# Fitting a minibinder to a bacterial cupin

How can a small helical protein grip a surface where charged arginines alternate with prolines and exposed backbone? Arginine offers salt bridges, proline a compact nonpolar face, and backbone hydrogen bonds that demand accurate geometry. This is the problem posed by our target, a bacterial cupin domain-containing protein, and the binder has 68 residues with which to meet it.

All structures and effects here are computed, and none has been confirmed by experiment.

Target sequence: MRFVHHPAATVTGPLQPKGQRPGADSGDPQISSVAFDAPDDVRVGVWQCEPGGWPVRNRPDTETCYILSGRATITDAATGDRYEVVAGDVIVQPKGWSGRWDVTETVRKVYSIGVPAADG

Starting binder: DRQREIRRAINRAFKIVIRSGDPRPSPEVREAARQAFREVGVDDLDELRDELDPDEYEVVAYLERVLQ

Backbone model:
Amino acid sequence: MRFVHHPAATVTGPLQPKGQRPGADSGDPQISSVAFDAPDDVRVGVWQCEPGGWPVRNRPDTETCYILSGRATITDAATGDRYEVVAGDVIVQPKGWSGRWDVTETVRKVYSIGVPAADG
Amino acid sequence: DRQREIRRAINRAFKIVIRSGDPRPSPEVREAARQAFREVGVDDLDELRDELDPDEYEVVAYLERVLQ
């Protein structure tokens, strides 16, 4: 994969509706997203979620993301610590992490998720 | 439509497991969750690997560990 550039209009523009966030246990958090072209060892894209909540259990991968807009509370299961996440924040959800998201104002984020290459 | 069916099956299976309240679900709970996937033509969760978006993959990875 060569160098890839995704202009700002693709980050701030329309997304594809995906339905309720899988595993939702609070509200009706509707996801919209777009996946960007990227090398095989990473997934990159834009994600938006309406208010609602879900648990995260033993993440299979590490996600770094930048919050473009919105507000959520993220609770760490191991410590019970709560983090208020707002526009401008960077968060990292490491492989193995457990906690929960509770979106209170529609969140849009750019994410990068590291994955092992399938063949290698 | 197919993606919608898969997402519904993931949500049903997850709710079955979580409602049990048991960190290690009984054989009956596990079978009920597996049946939700069979209803959409999925016998092995590994078959879904390339069809899942990141949110779905996160939940399915959990379900694979629990339903073994």
């Amino acid at each position: 994969m060569r160098f890839v550039h995704h202009p700002a209009a693709t980050v701030t523009g329309p997304l594809q509706p995906k339905g309720q966030r899988p595993g939702a246990d609070s509200g009706d958090p509707q996801i919209s997203s777009v996946a960007f072209d990227a090398p095989d060892d990473v997934r990159v894209g834009v994600w938006q979620c309406e208010p609602g909540g879900w648990p995260v259990r033993n993440r299979p991968d590490t996600e770094t993301c930048y919050i473009l807009s919105g507000r959520a509370t993220i609770t760490d299961a191991a410590t019970g610590d709560r983090y208020e996440v707002v526009a401008g924040d960077v968060i990292v959800q490491p492989k193995g992490w457990s906690g929960r998201w509770d979106v209170t104002e529609t969140v849009r984020k750019v994410y990068s998720i590291g994955v092992p290459a399938a063949d290698g | 439509d197919r993606q919608r069916e898969i997402r519904r099956a993931i949500n049903r299976a997850f709710k079955i497991v979580i409602r049990s309240g048991d960190p290690r679900p009984s054989p009956e709970v596990r079978e009920a969750a597996r049946q939700a996937f069979r209803e959409v033509g999925v016998d092995d969760l590994d078959e879904l690997r390339d069809e899942l978006d990141p949110d779905e993959y996160e939940v399915v990875a959990y379900l694979e560990r629990v339903l073994q």

The binder engages the target through helices 1 and 4. Each candidate is compared with its parent, the best design so far. Substitutions always belong to the binder, and target residues are identified as such.

## Y62R/R65A

Problem: How does Y62R/R65A affect the modelled bound state?

Solution: It is strongly destabilised, and no reliable complex emerges. In the parent's helix 4, Y62 rests against target R57, while R65 hydrogen-bonds to the backbone of target R57 and N58. Alanine cannot make those side-chain bonds, and arginine at 62 may repel the target's arginine.

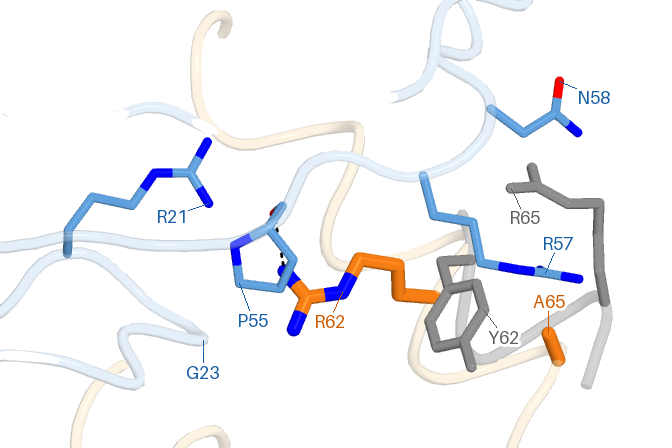
Y62R/R65A near target R57 and N58, with old side chains gray, new ones orange and target residues blue. Throughout, dashed lines are the polar contacts of just the one model drawn; the text goes by what most predictions agree on, which may be fewer bonds.

## R7I/D55L/E58D

Problem: What is the predicted verdict on R7I/D55L/E58D?

Solution: Highly detrimental, with the binder's placement left uncertain. The parent's R7, in helix 1, bonds to the backbone of target K18 and Q20. In helix 4, D55 and E58 form salt bridges with target R21, and D55 also hydrogen-bonds to target W47. Isoleucine and leucine lack polar side chains, and the shorter aspartate may not reach.

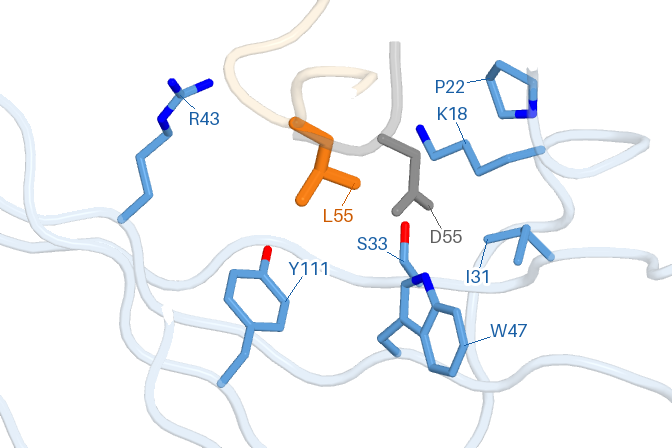
D55L laid onto the parent's pose, near target P22 and W47.

## I10V/E58N/A61R

Problem: What consequence does I10V/E58N/A61R have for predicted binding?

Solution: It becomes far weaker, and the model finds no dependable arrangement. The parent's I10 only grazes target P22, so the other substitutions are likelier culprits. Asparagine removes the charge facing target R21, and arginine may crowd the spot where A61 meets target P60.

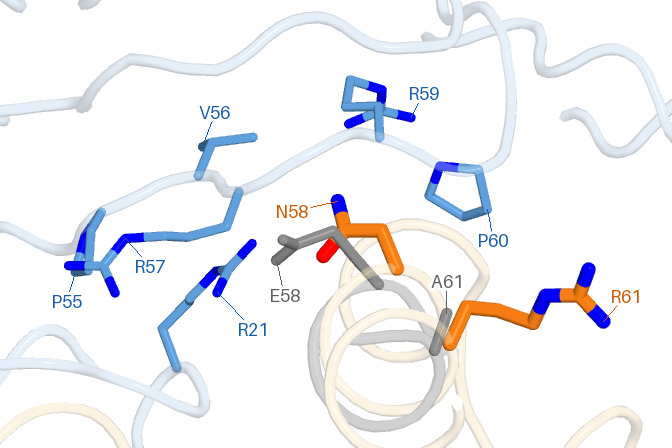
E58N/A61R near target R21, R59 and P60.

## E58K/V59L/A61K

Problem: Suppose we introduce E58K/V59L/A61K. What happens to binding?

Solution: Predicted binding drops sharply, and the docking is unresolved. The lysines bring positive charge toward an arginine-rich patch, one replacing a partner of target R21. Leucine also adds bulk where V59 touches target P22. Repulsion is a plausible cause, though it is not isolated.

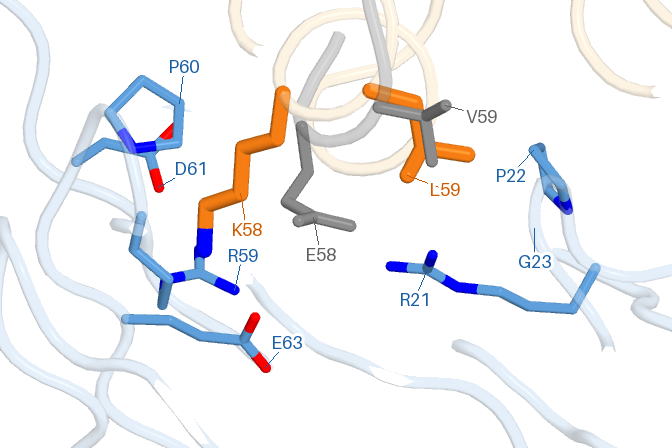
E58K/V59L laid onto the parent's pose, near target R21 and P22.

## D55Q/E56L/V59M

Problem: What is the likely effect of D55Q/E56L/V59M?

Solution: A large predicted loss, without a trustworthy pose. All three parent residues touch target P22, so that fit may be disturbed. Glutamine can still hydrogen-bond, but cannot replace the salt bridge from D55 to target R21.

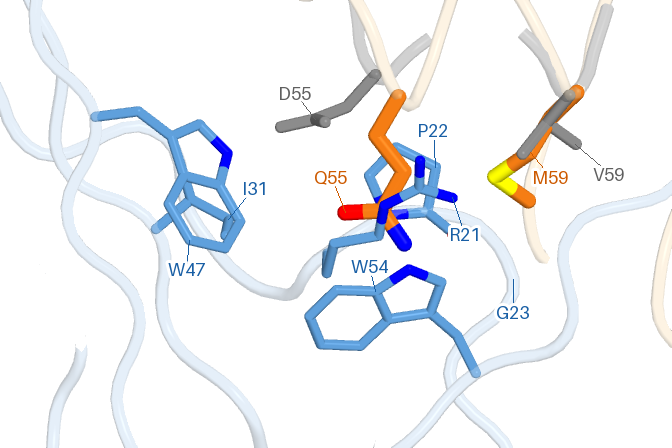
D55Q/V59M laid onto the parent's pose, near target R21, P22 and W47.

## D55W/E56I/E58K

Problem: In the model, does D55W/E56I/E58K tighten or loosen the complex?

Solution: It loosens it greatly, leaving no credible geometry to inspect. Both acidic partners of target R21 disappear, one for a bulky ring and one for a positive charge. With E56 also gone, helix 4 probably no longer complements this basic surface.

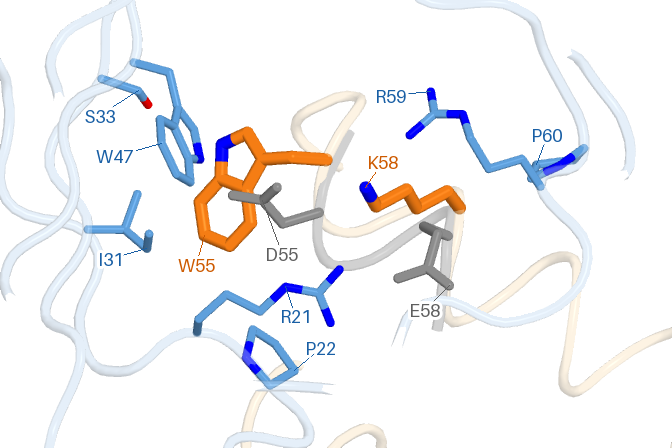
D55W/E58K near target R21, W47 and R59.

## R7H/I18E

Problem: How would you characterise the impact of R7H/I18E on the modelled bound state?

Solution: It is stabilised. In helix 1, E18 turns a nonpolar contact with target R57 into a salt bridge. H7 keeps the backbone bond to target Q20 and the contact with P22, but lets go of target K18. Binder E58 also loses its bond to the backbone of target R57. The new charge pair may outweigh these losses, though neither substitution is tested alone. This candidate becomes the parent.

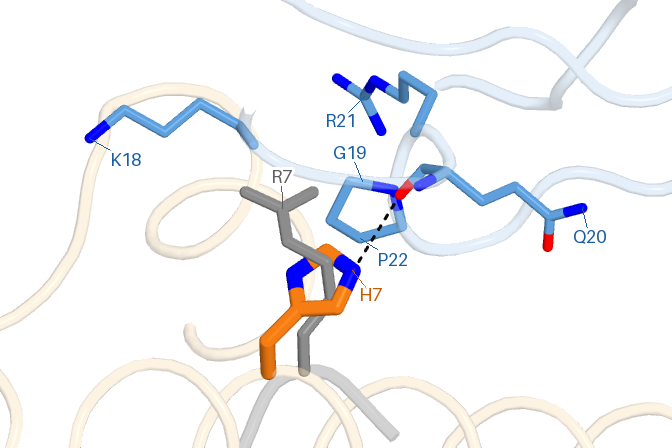
R7H near target K18, Q20 and P22.

## D55V/E58W/V59Y

Problem: What is the model's verdict on D55V/E58W/V59Y?

Solution: Strongly detrimental. The binder shifts, with V55 against target S33 and Y111, W58 against target R59 and P60, and Y59 against target R21 and P22. W58 also bonds to target D61. These contacts apparently cannot repay the lost salt bridges to target R21 or helix 1's lost bonds to target Q20 and G23.

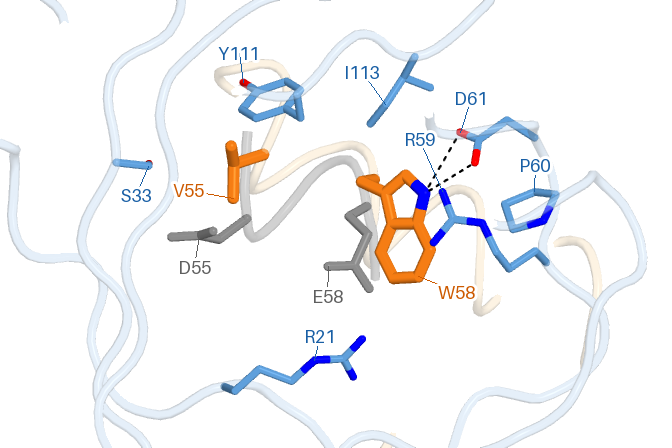
D55V/E58W near target R21, P60 and Y111, with the old binder laid onto the new pose.

## L52W/D53Q/R65L

Problem: What does L52W/D53Q/R65L do to predicted binding?

Solution: It becomes weaker. The backbone of L52, in the loop before helix 4, bonds to target R43, whereas W52 merely brushes it. The pose shifts, and binder E58 leaves target P60. Positions 53 and 65 make marginal contact before and after, so an altered loop fit is a reasonable guess.

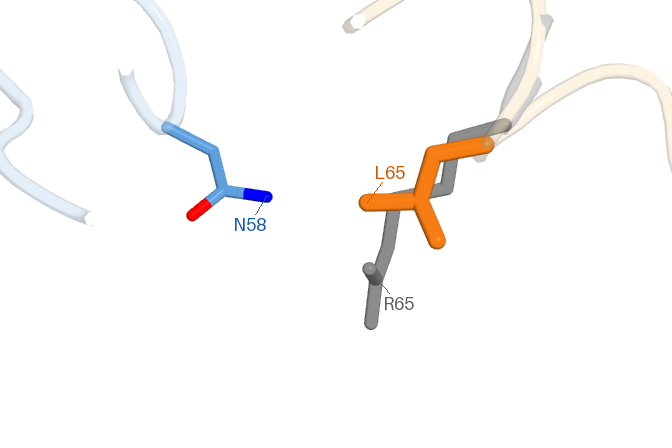
R65L beside target N58.

## E18G/D55M/Y62F

Problem: If we introduce E18G/D55M/Y62F, how does binding respond?

Solution: Predicted binding falls steeply. Glycine gives up the salt bridge to target R57, although F62 still lies against that arginine. M55 contacts target W47 and Y111 and bonds to target R21 through its backbone, but carries no charge. Nonpolar contact seems a poor exchange for the charge pairs.

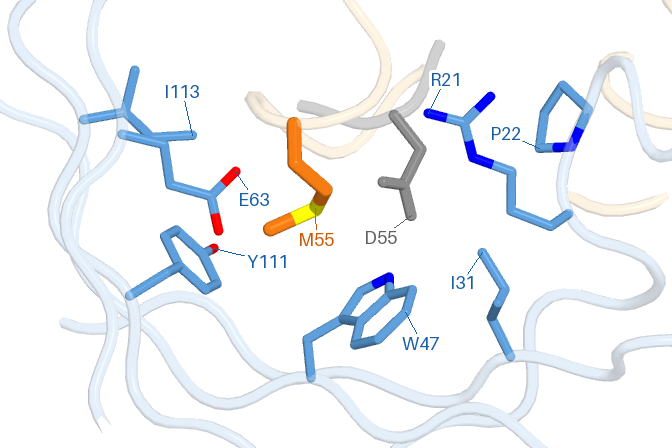
D55M near target R21, W47 and Y111.

## N11D/D22E/Q35A

Problem: What effect should we expect from N11D/D22E/Q35A?

Solution: A predicted gain. D11 keeps asparagine's bond to the backbone of target G23, while positions 22 and 35 stay out of contact. Nearby, binder F14 gains contact with target R57, and binder K15 meets target G23 and bonds to the backbone of A24. Helix 1 may sit better, but no single substitution can be credited. All three carry forward.

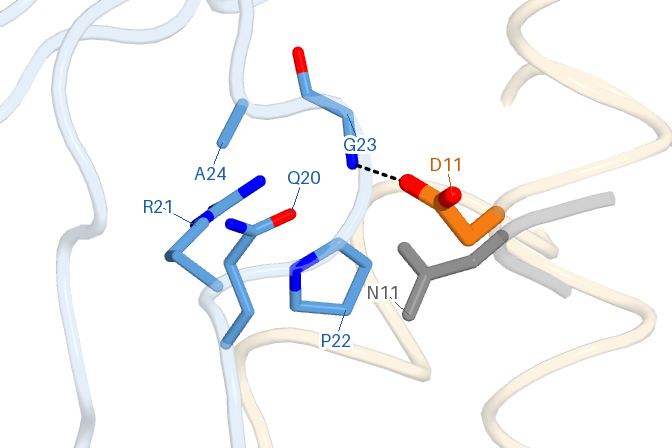
N11D near target G23 and A24.

## F14R/E18H

Problem: Does F14R/E18H tighten or loosen the computed complex?

Solution: It loosens it considerably. The ring of F14 spans target G23, P55 and R57, whereas R14 retains only G23. H18 loses the salt bridge to target R57, binder K15 disengages, and binder E58 loses a salt bridge to target R59. This patch appears to prefer an aromatic ring beside an acid.

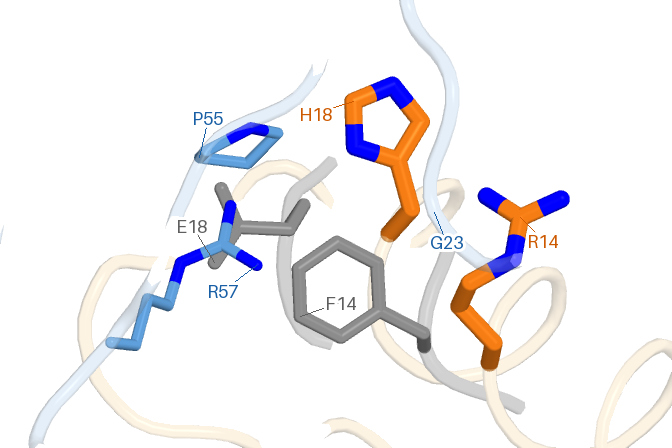
F14R/E18H near target G23, P55 and R57.

## A36I/E64Q/R65P

Problem: What impact does A36I/E64Q/R65P have on the predicted bound state?

Solution: It is stabilised, and this becomes the parent. Positions 36 and 64 make no lasting contact with the target, and P65 gives up arginine's hold on target N58. The contacts do not explain the gain. They do suggest that R65, near the end of helix 4, is dispensable here.

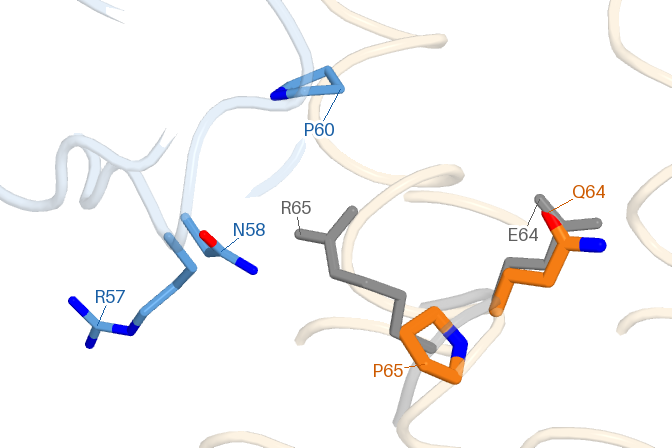
E64Q/R65P near target R57, N58 and P60.

## I16A/P27E/E39A

Problem: What is the computed verdict on I16A/P27E/E39A?

Solution: Very detrimental. None of these positions, in helices 1 and 2, steadily touches the target. Yet binder K15 loses target G23 and A24, while binder D53 gains a salt bridge to target K18. The effect is probably indirect, perhaps through weaker internal support for helix 1.

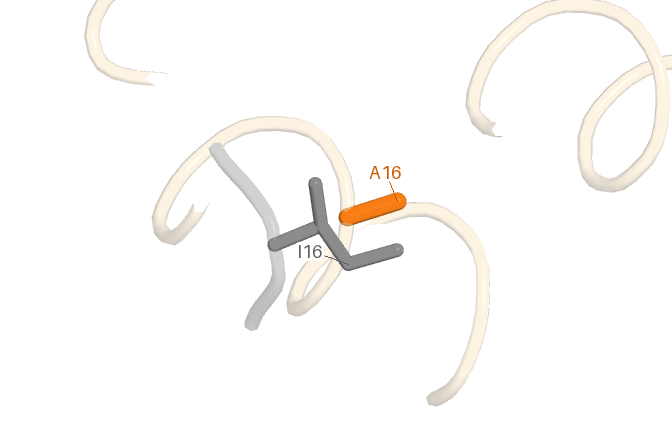
The I16A substitution, with no target residue close enough to draw.

## Q3R/E5R/P27E

Problem: What consequence does Q3R/E5R/P27E have for modelled binding?

Solution: Essentially none, and the parent stays. All three positions remain clear of the target, and binder D53 picks up contact with target K18. Since P27E is tolerated here, I16A or E39A more likely explains the preceding loss.

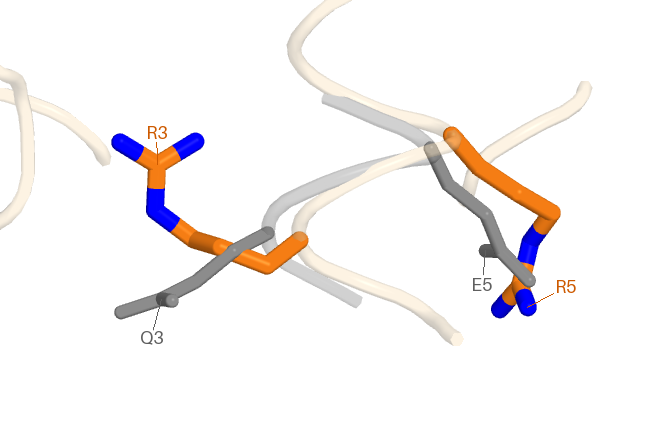
Q3R/E5R, with no target residue close enough to draw.

## D11L/L52A/P54V

Problem: We introduce D11L/L52A/P54V. What happens to binding?

Solution: Predicted binding decreases greatly, and the binder docks differently. L11 abandons target G23 for a patch including target V42, I113 and V115. Position 52 loses its bond to target R43, and V54 lacks proline's contacts with target R43, Y111 and I113. Removing anchors on both helices probably frees the binder to settle elsewhere.

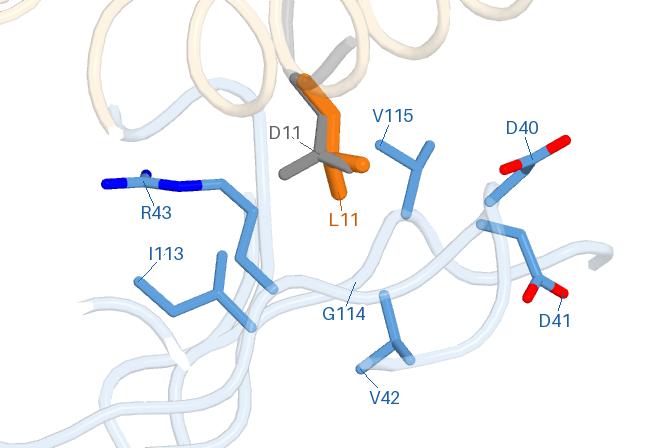
D11L near target V42, I113 and V115, with the old binder laid onto the new pose.

## K15R/E58D/Y62I

Problem: What is the likely result of K15R/E58D/Y62I?

Solution: A large predicted loss, with no convincing complex. The parent's E58 bridges target R21 and R59, which aspartate may be too short to do. Isoleucine lacks the flat ring that Y62 sets against target R57, and arginine alters the side chain facing target G23 and A24. Their shares cannot be separated.

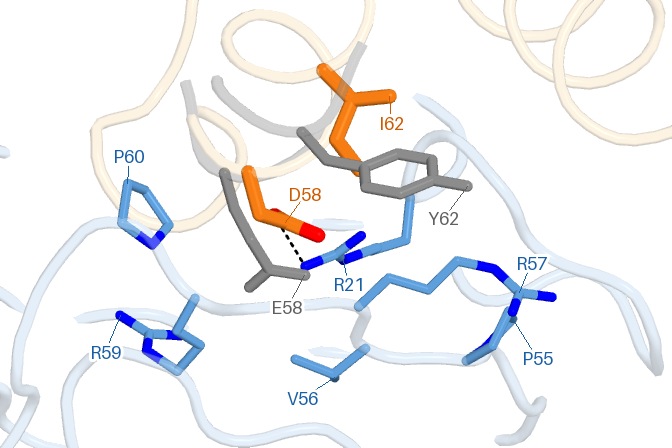
E58D/Y62I near target R21, R57 and R59.

## H7R/K15R/Y57D

Problem: Does H7R/K15R/Y57D tighten or loosen the modelled complex?

Solution: It loosens it markedly. R7 bonds to the backbone of target K18 but loses histidine's contacts with target Q20 and P22. R15 keeps target A24 but loses G23. D57 trades tyrosine's contact with target P60 for a salt bridge to target R43, while approaching the like charge of target D61. Lost packing and repulsion may both contribute.

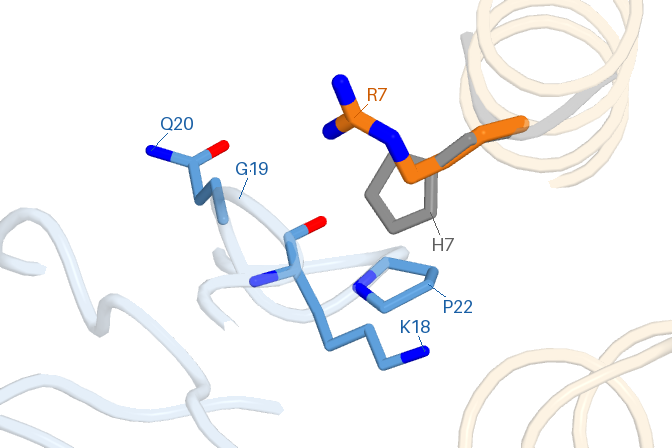
H7R near target K18, Q20 and P22.

## What the target asks of a binder

The best design combines R7H/I18E, N11D/D22E/Q35A and A36I/E64Q/R65P. It ranks far above the start, with a confidently predicted interface.

Final binder: DRQREIHRAIDRAFKIVERSGEPRPSPEVREAARAIFREVGVDDLDELRDELDPDEYEVVAYLQPVLQ

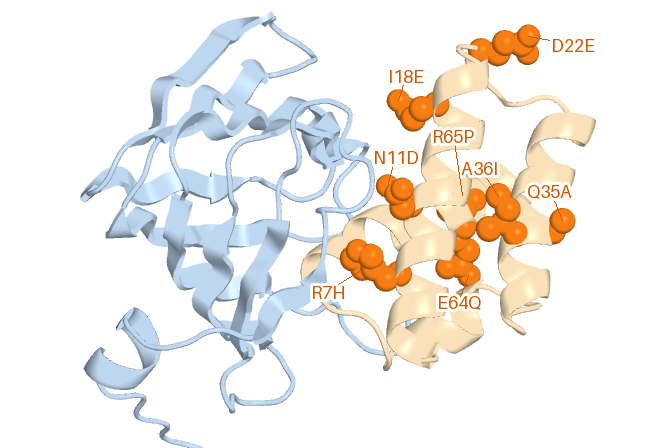
The final complex, with the target pale blue, the binder pale orange and side chains differing from the start as orange spheres.

Because substitutions come in groups, preferences at single positions are inferences. The predictions favor acids facing the target's arginines: binder D55 for target R21 and W47, binder E58 for target R21 and R59, and binder E18 for target R57.

They also favor close packing around those charges. Binder F14 and Y62 set aromatic rings against target R57, binder Y57 and the small A61 meet target P60, and binder P54 fits against target R43, Y111 and I113. Polar side chains at binder H7, D11 and K15 hold the backbone of target Q20, G23 and A24, while the backbone of binder L52 engages target R43.

The predictions argue against neutralising or reversing the key acids, shortening E58, replacing the aromatic rings with charged side chains, or adding positive bulk at position 61. Positions away from the interface also need care, since changing them can disturb the modelled fit.